Scientist: The target is an MmcQ/YjbR family DNA-binding protein from Mycetocola: MSTLDHAQYAHWDAVACALPGADATYPFGPDARVFRVLGKMFGMISEARSPLWLTLKVDPVRGDLLCRDFPAITPGYHMNKRHWITVVLDESVPPDLIEDLIVEAHERAAAGLTRADRIRLAALAGED

The starting antibody Fv, numbered sequentially along its heavy (H:) and light (L:) chains, is: VH: EVTLKESGPALVKPTQTLTLTCTFSGFPLSKVGVQVGWIRQPPGKALEWLANIRPGISTWYNPSLKNRLTISKDTSKNQVVLTMTNMDPVDTATYYCARVTLLTFDVWGQGTMVTVSS VL: DIQMTQSPSSLSASVGDRVTITCLASEDIDDDLAWYQQKPGKAPKLLIYAADNLQSGVPSRFSGSGSGTDYTLTISSLQPEDFATYYCQQDYSYPWTFGGGTKVEIK

Co-folded model of the target and the binder:
Amino acid sequence: MSTLDHAQYAHWDAVACALPGADATYPFGPDARVFRVLGKMFGMISEARSPLWLTLKVDPVRGDLLCRDFPAITPGYHMNKRHWITVVLDESVPPDLIEDLIVEAHERAAAGLTRADRIRLAALAGED
Amino acid sequence: EVTLKESGPALVKPTQTLTLTCTFSGFPLSKVGVQVGWIRQPPGKALEWLANIRPGISTWYNPSLKNRLTISKDTSKNQVVLTMTNMDPVDTATYYCARVTLLTFDVWGQGTMVTVSS
Amino acid sequence: DIQMTQSPSSLSASVGDRVTITCLASEDIDDDLAWYQQKPGKAPKLLIYAADNLQSGVPSRFSGSGSGTDYTLTISSLQPEDFATYYCQQDYSYPWTFGGGTKVEIK
Repeated sequence: MSTLDHAQYAHWDAVACALPGADATYPFGPDARVFRVLGKMFGMISEARSPLWLTLKVDPVRGDLLCRDFPAITPGYHMNKRHWITVVLDESVPPDLIEDLIVEAHERAAAGLTRADRIRLAALAGED
Repeated sequence: EVTLKESGPALVKPTQTLTLTCTFSGFPLSKVGVQVGWIRQPPGKALEWLANIRPGISTWYNPSLKNRLTISKDTSKNQVVLTMTNMDPVDTATYYCARVTLLTFDVWGQGTMVTVSS
Repeated sequence: DIQMTQSPSSLSASVGDRVTITCLASEDIDDDLAWYQQKPGKAPKLLIYAADNLQSGVPSRFSGSGSGTDYTLTISSLQPEDFATYYCQQDYSYPWTFGGGTKVEIK
């Protein structure tokens, strides 16, 4: 991994894992770090890529606009293209936007949780 | 306790710019996962979504209102500001701000009535 | 944009009646549907989120059901305080859109 990739990995992994109920595992093998909120996938880092790829769940219309406006943003690799985007972590996409997209991904995945898990998530968010 | 309150002019003339402020308490807008949105309701009519803003830089607008809307925030004052240009009598409505949690409007302000007339 | 068609636009009912209100989305919204209650002169109040989840503090006589494009709000036994206007809203995709509302009136 390049110096850039190490810095990007450390930063965005920390942002994703700090979200309520978030965890990270490797369900697809050693090169795909998958982020979940109480079992629902919201993102993934493709660690074998350089620059790294960050794939995130997204609103379909927002995803279309992002892909239009940013060369480094494309429809999600191996995902439903309308509901996922891939961000190339080459510093061309503003960091504040990437933070928003990670939070939005977490929120959209969490909206699909069962009532019991939503209650659990709210408790976890309040305890922070 | 979470509360939101809308403030701004009760009367606006056609073509003028409306500026509304949402002042909230019981949650910080800087907290991850929280949004504030604006919704309006013309007298006797349905609710219409206007805009949302997050802690970061992202904003969303109703495309039916095209380039008339701007939403901004002052996190140090717990305020969100909505600006709507080129007001018309059809924009007469009660304007609400509301907190968004998990993509739903879970806490609403009481609303502020804005009348657009000469 | 996702169109939300709510029916009926109004209904008259007596206390104790079972009331159903429907909301039809122009495309599959994957249960991303909320219901709000609004009394005259008041702000809307969230009743149901994610199609069938009751918001805290909402009486159990309210329930939501449906999937895909077709969603229903049911009041099992109408109470005097339930005479209000009800709105559905999708949060599946921006722009977020509301139904036209259903006014529930005293018969």

Colleague: Every structure and outcome here is a computed prediction, with nothing measured in a lab.

Scientist: What does H:W60F do to the binder's affinity for the target?

Colleague: It lowers the predicted affinity sharply. H:W60, in CDR-H2, rests against the target's R62 and E104. Phenylalanine is still aromatic but offers less surface, which this sequence may be unable to spare. The mutant has no reliable predicted placement on the target, so its new contacts are unknown.

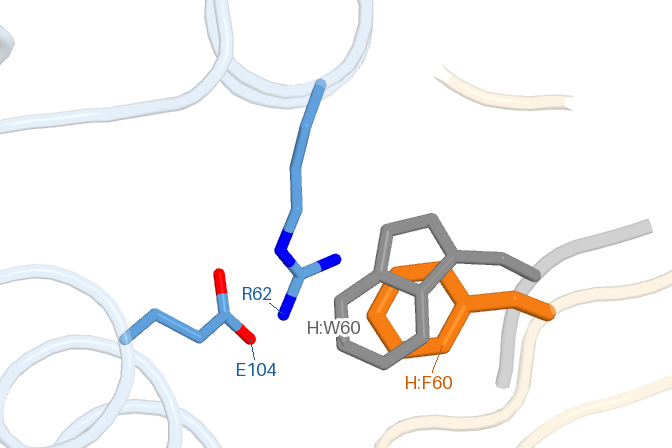
H:W60F beside target R62 and E104, with the old side chain gray, the new one orange and target residues blue. Here and below, any dashes link polar atoms that lie close in one sampled model; the text goes by what most predictions agree on, which may be fewer bonds.

Scientist: Is H:I57F harmful or helpful?

Colleague: Very harmful, according to the prediction. H:I57, also in CDR-H2, sits against target D96 and L97 while its backbone hydrogen-bonds to D100. With phenylalanine, no dependable complex emerges. A larger, rigid ring may fit poorly against that helix and pull the backbone away from its partner.

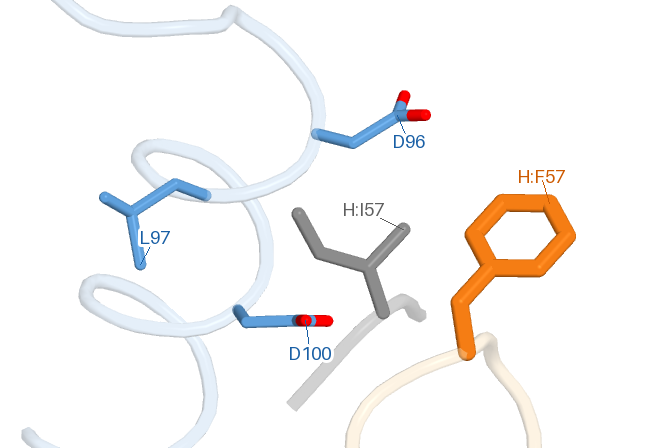
H:I57F with target D96, L97 and D100.

Scientist: Does H:L103H make this binder stickier?

Colleague: No, it is predicted to be far less sticky. H:L103, in CDR-H3, lies along target E107, R108 and A111. Leucine plausibly suits the alanine and the hydrocarbon stems of the charged residues better than a polar ring does, though the histidine design is too uncertain to show its contacts.

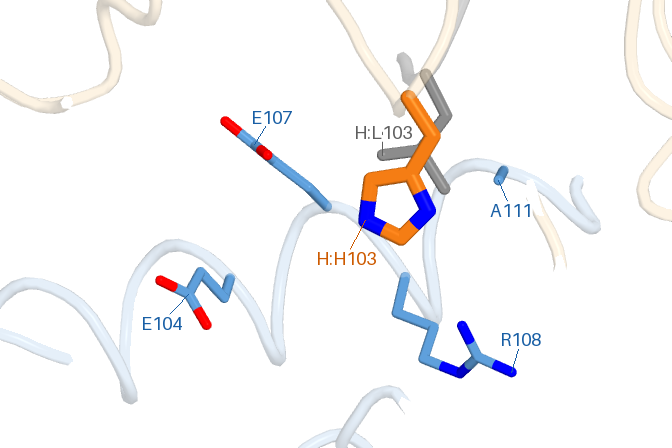
H:L103H with target E104, E107, R108 and A111.

Scientist: Would you expect L:S93E to help this binder engage the target?

Colleague: No, it is expected to hinder engagement, so the starting design remains the parent sequence. L:S93, in CDR-L3, hydrogen-bonds to target D59. Glutamate removes the hydroxyl and brings a negative charge near that aspartate. Repulsion could contribute, but there is no trustworthy mutant structure to check.

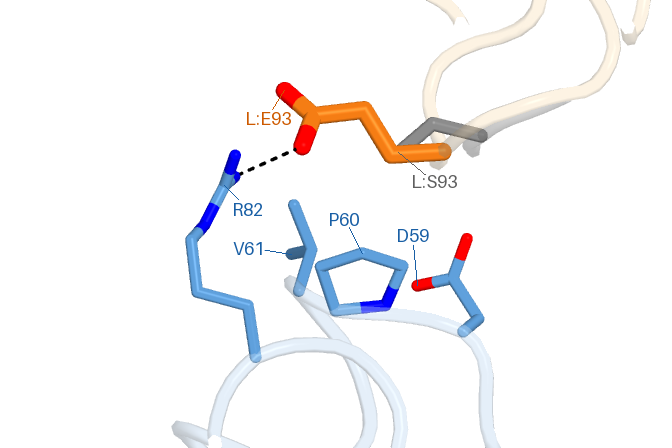
L:S93E with target D59, P60, V61 and R82.

Scientist: What does L:Q55E do to affinity?

Colleague: It raises the predicted affinity, and this design becomes the parent sequence. Neither glutamine nor glutamate at this CDR-L2 position keeps a consistent contact with the target. Elsewhere, L:D30 gains a salt bridge to target K81. Extra negative charge might suit the basic residues facing the light chain, but local contacts don't explain the gain.

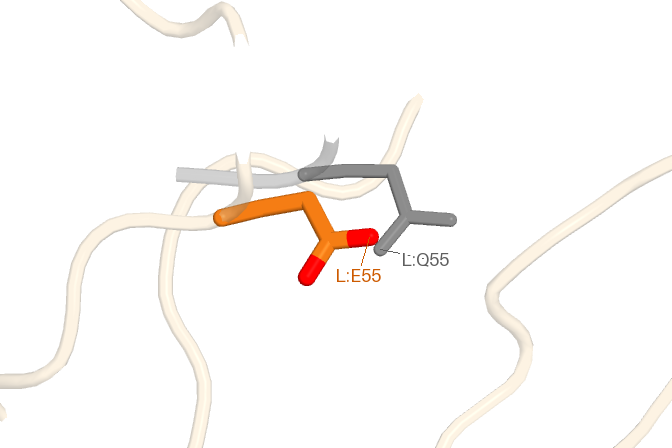
L:Q55E, with no target residue near enough to be drawn.

Scientist: On this parent sequence, is H:W60F harmful or helpful?

Colleague: Neither, apparently: predicted binding is about the same, and the mutation is not kept. Phenylalanine retains the contact with target R62 but gives up E104, and H:V32 loses touch with target L19. The same mutation is very costly without L:Q55E, so its effect depends on the surrounding sequence.

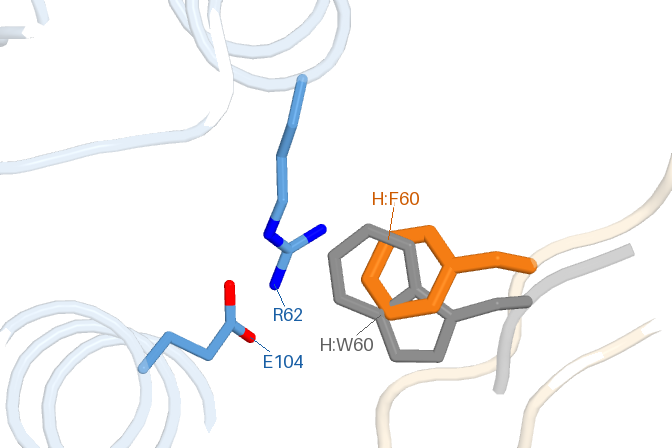
H:W60F with target R62 and E104.

Scientist: Does H:S58E make the binder stickier?

Colleague: No, much less sticky in the prediction. H:S58, in CDR-H2, hydrogen-bonds to target R62 and D100, and its backbone also bonds to D100. The mutant finds no convincing placement. Glutamate is probably too long for this close network, and it would put another acid beside D100.

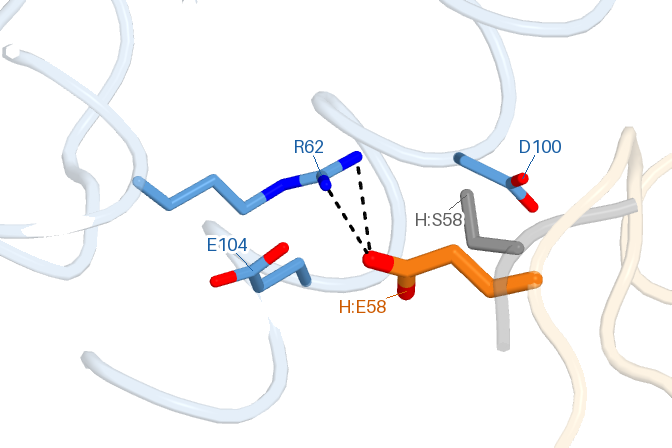
H:S58E with target R62, D100 and E104.

Scientist: Would you expect L:S93K to help engagement?

Colleague: No, it is predicted to hinder engagement severely. In the current parent sequence, L:S93 only grazes target D59, P60 and V61, and with lysine the binding arrangement becomes uncertain. Both charges have now fared worse than serine, so repulsion from D59 cannot be the whole explanation. In these sequences, the loop may accommodate a long side chain poorly.

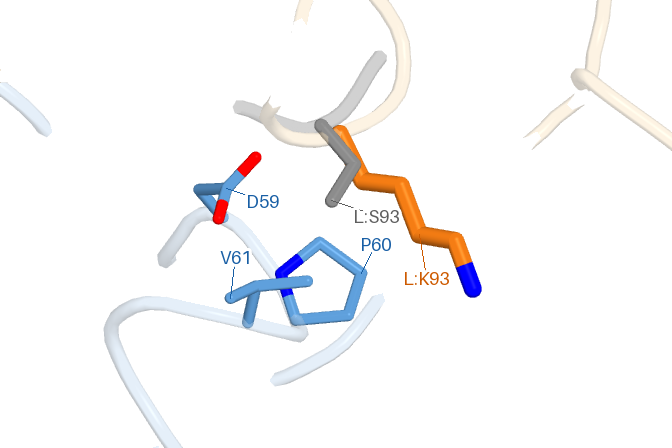
L:S93K with target D59, P60 and V61.

Scientist: What do L:S56N and L:Y94R together do to affinity?

Colleague: They lower the computed affinity. In CDR-L2, L:N56 just brushes target R115, as the serine does. In CDR-L3, L:R94 keeps the backbone hydrogen bond to target D59 but replaces tyrosine's packing with a salt bridge. L:E27 also gains a salt bridge to target R82. Exposed charge pairs may not repay the cost of shedding water and losing a ring's contact, though neither mutation can be blamed separately.

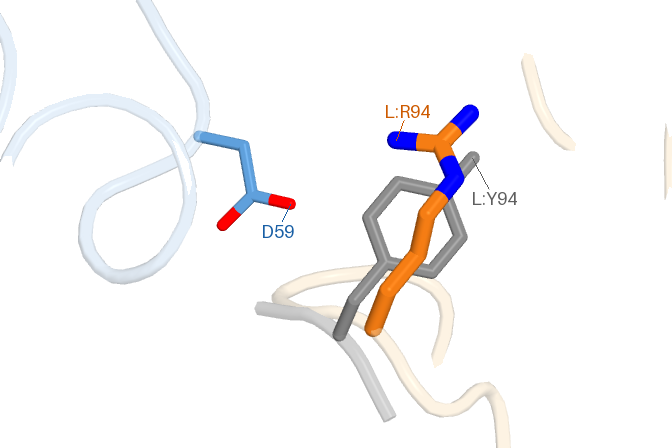
L:Y94R with target D59.

Scientist: Is H:S58I harmful or helpful?

Colleague: Strongly harmful to predicted binding, and no reliable complex emerges. Isoleucine cannot make serine's side-chain hydrogen bonds to target R62 and D100, and its branching may crowd the backbone bond to D100. With both an acidic and a hydrophobic replacement faring badly, the position seems to need something small and polar.

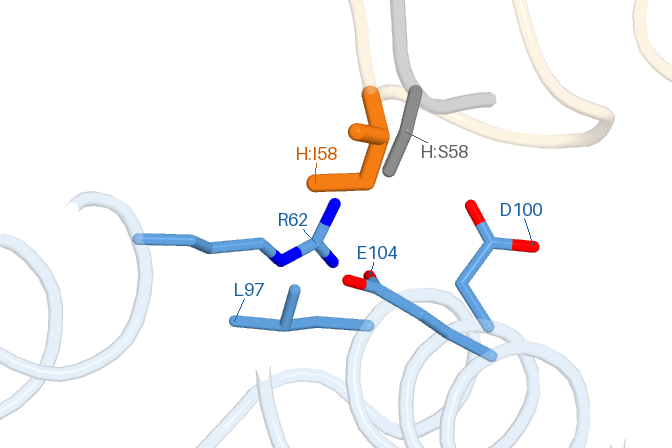
H:S58I with target R62, L97, D100 and E104.

Scientist: Does L:D91Y make the binder stickier?

Colleague: Yes, far stickier by prediction, and it joins L:Q55E in the parent sequence. L:D91, in CDR-L3, hardly reaches target R108, whereas L:Y91 hydrogen-bonds to it through the backbone. L:S93 also settles against target P60, while the salt bridge from L:D30 to target K81 disappears. Since the new bond uses the backbone, tyrosine may help by changing how the loop sits.

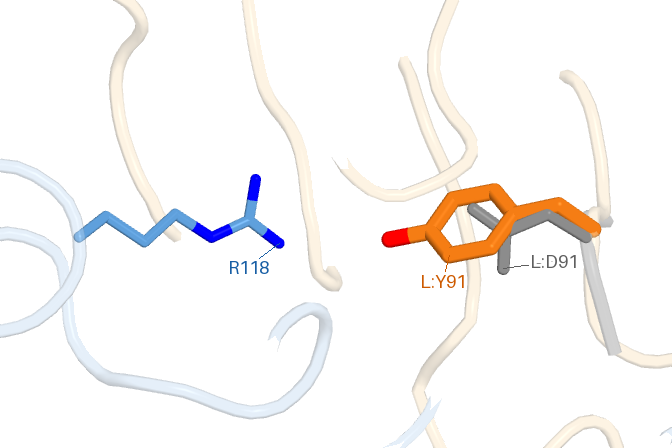
L:D91Y with target R118.

Scientist: Would you expect H:W60F together with H:T101Y to help engagement?

Colleague: Yes, the pair is expected to help, and both enter the parent sequence. H:F60 leans on target R62, just as tryptophan does in the preceding parent. In CDR-H3, H:T101 has no lasting target contact, while H:Y101 lightly touches target R118, L121 and A122. The backbone bond from L:Y91 to target R108 is lost, so it seems dispensable. The longer reach of H:Y101 is a plausible benefit, but no design tests that mutation alone.

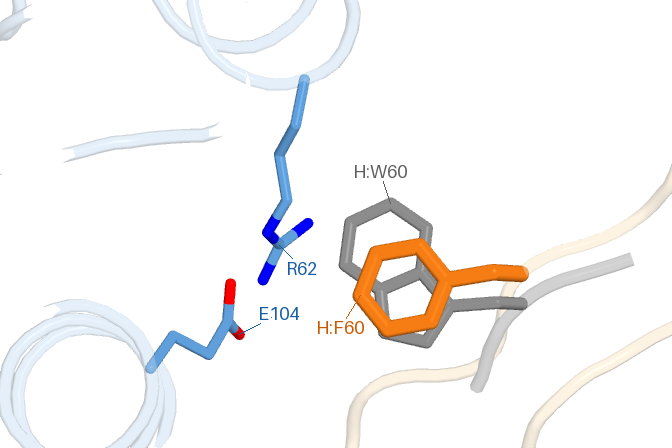
H:W60F with target R62 and E104.

Scientist: What do H:L103Y and L:S56Y do to affinity?

Colleague: Together they lower the predicted affinity greatly. H:Y103 keeps leucine's contacts with target E107, R108 and A111 and adds a hydrogen bond to the backbone of E104. Meanwhile, target E107 loses its hydrogen bond with H:Q35 and gains one with the backbone of H:G33. L:Y56, like serine, only skims target R115. The exchange around E107 hints that the larger ring at H:103 disturbs the fit, but this design alone cannot separate the mutations.

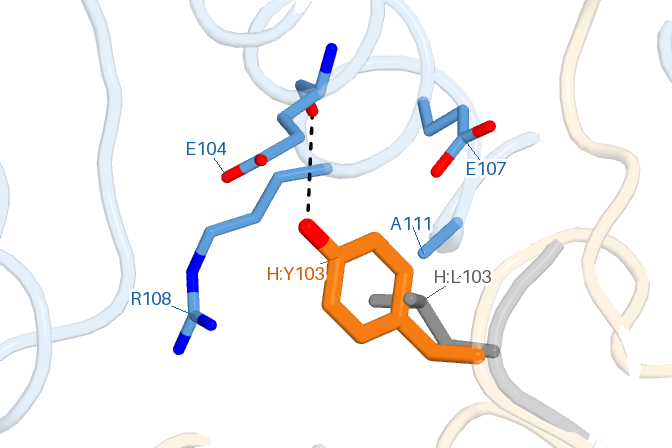
H:L103Y with target E104, E107, R108 and A111.

Scientist: On the current parent sequence, is L:S93K harmful or helpful?

Colleague: Neither, the prediction suggests, so serine stays. Serine rests against target P60, while lysine lies across both P60 and V61, and the backbone bond from L:Y91 to target R108 returns. The mutations adopted since the earlier lysine design may let the loop accommodate a long side chain, but the added contacts bring no clear advantage.

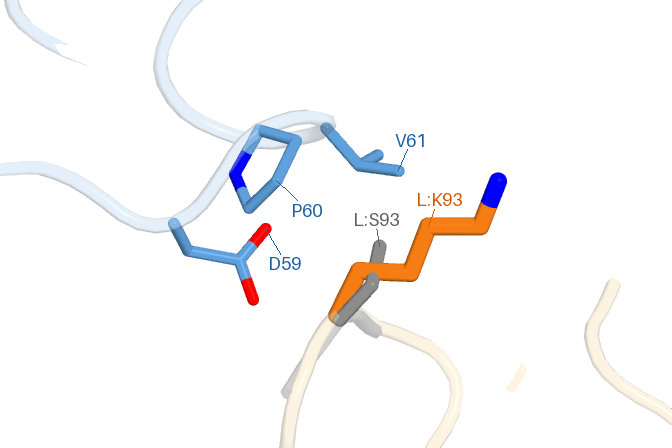
L:S93K with target D59, P60 and V61.

Scientist: Does L:S56Y alone make the binder stickier?

Colleague: No, it is predicted to be about equally sticky, and it is not kept. Either residue makes only glancing contact with target R115, and H:L102 loses its contact with target E107 at no evident cost. Because L:S56Y is neutral on the same parent sequence, H:L103Y is the likely cause of the pair's large loss.

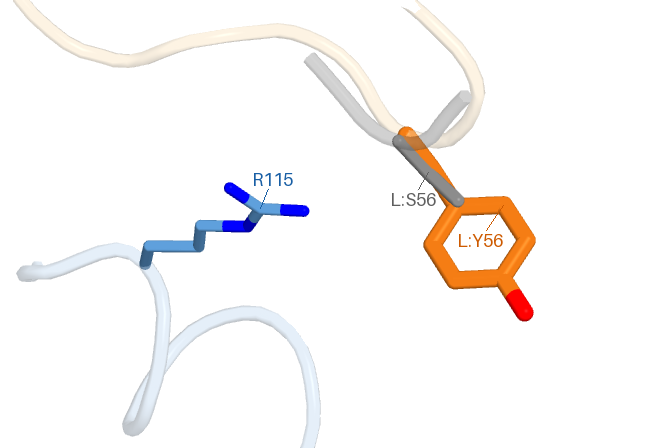
L:S56Y with target R115.

Scientist: Which design is best overall?

Colleague: The one carrying L:Q55E, L:D91Y, H:W60F and H:T101Y. Its interface is modelled with confidence, and its predicted binding is far better than the starting design's. Its sequence is: VH: EVTLKESGPALVKPTQTLTLTCTFSGFPLSKVGVQVGWIRQPPGKALEWLANIRPGISTFYNPSLKNRLTISKDTSKNQVVLTMTNMDPVDTATYYCARVYLLTFDVWGQGTMVTVSS VL: DIQMTQSPSSLSASVGDRVTITCLASEDIDDDLAWYQQKPGKAPKLLIYAADNLESGVPSRFSGSGSGTDYTLTISSLQPEDFATYYCQQYYSYPWTFGGGTKVEIK

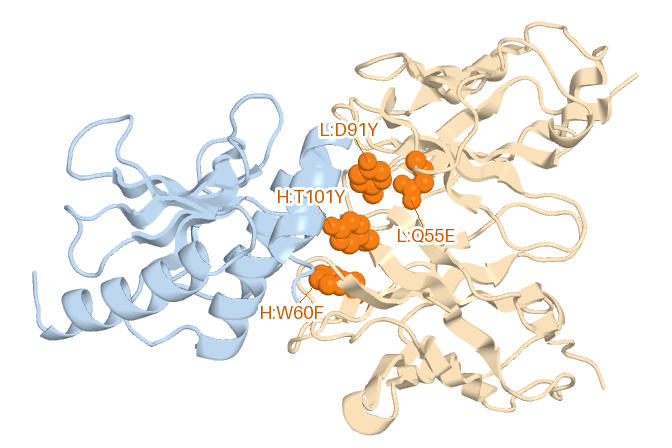
The whole final complex, with the target pale blue, the binder pale orange and side chains that differ from the start as orange spheres.

Scientist: What does this target want from a binder?

Colleague: The predictions favor a close heavy-chain fit along the target's helical stretch from D96 to A111. That means aliphatic side chains at H:I57 and H:L103, and a small hydroxyl at H:S58 for target R62 and D100. H:R54 supplies positive charge to target E104 and E107, H:Q35 hydrogen-bonds to E107, and H:L102 covers target A110 and A111, although these binder positions are not varied. An aromatic residue at H:60 meets target R62, with phenylalanine sufficient in the improved sequences.

On the light chain, the modelled interface pairs the acidic L:D28, L:D30 and L:D32 with target K81, R82 and R108, respectively. L:Y49 lies against target R118, while L:Y92, L:S93 and L:Y94 cover the patch around target D59, P60 and H83. The predictions also favor glutamate at L:55 and tyrosine at L:91, apparently through indirect effects, and H:Y101 in combination with H:F60.

They disfavor rings at H:57 and H:103, larger side chains at H:58, and L:S56N combined with L:Y94R. Long charged residues at L:93 are neutral at best. An added hydrogen bond or salt bridge does not guarantee better predicted binding, and each mutation needs judging in the sequence that will carry it.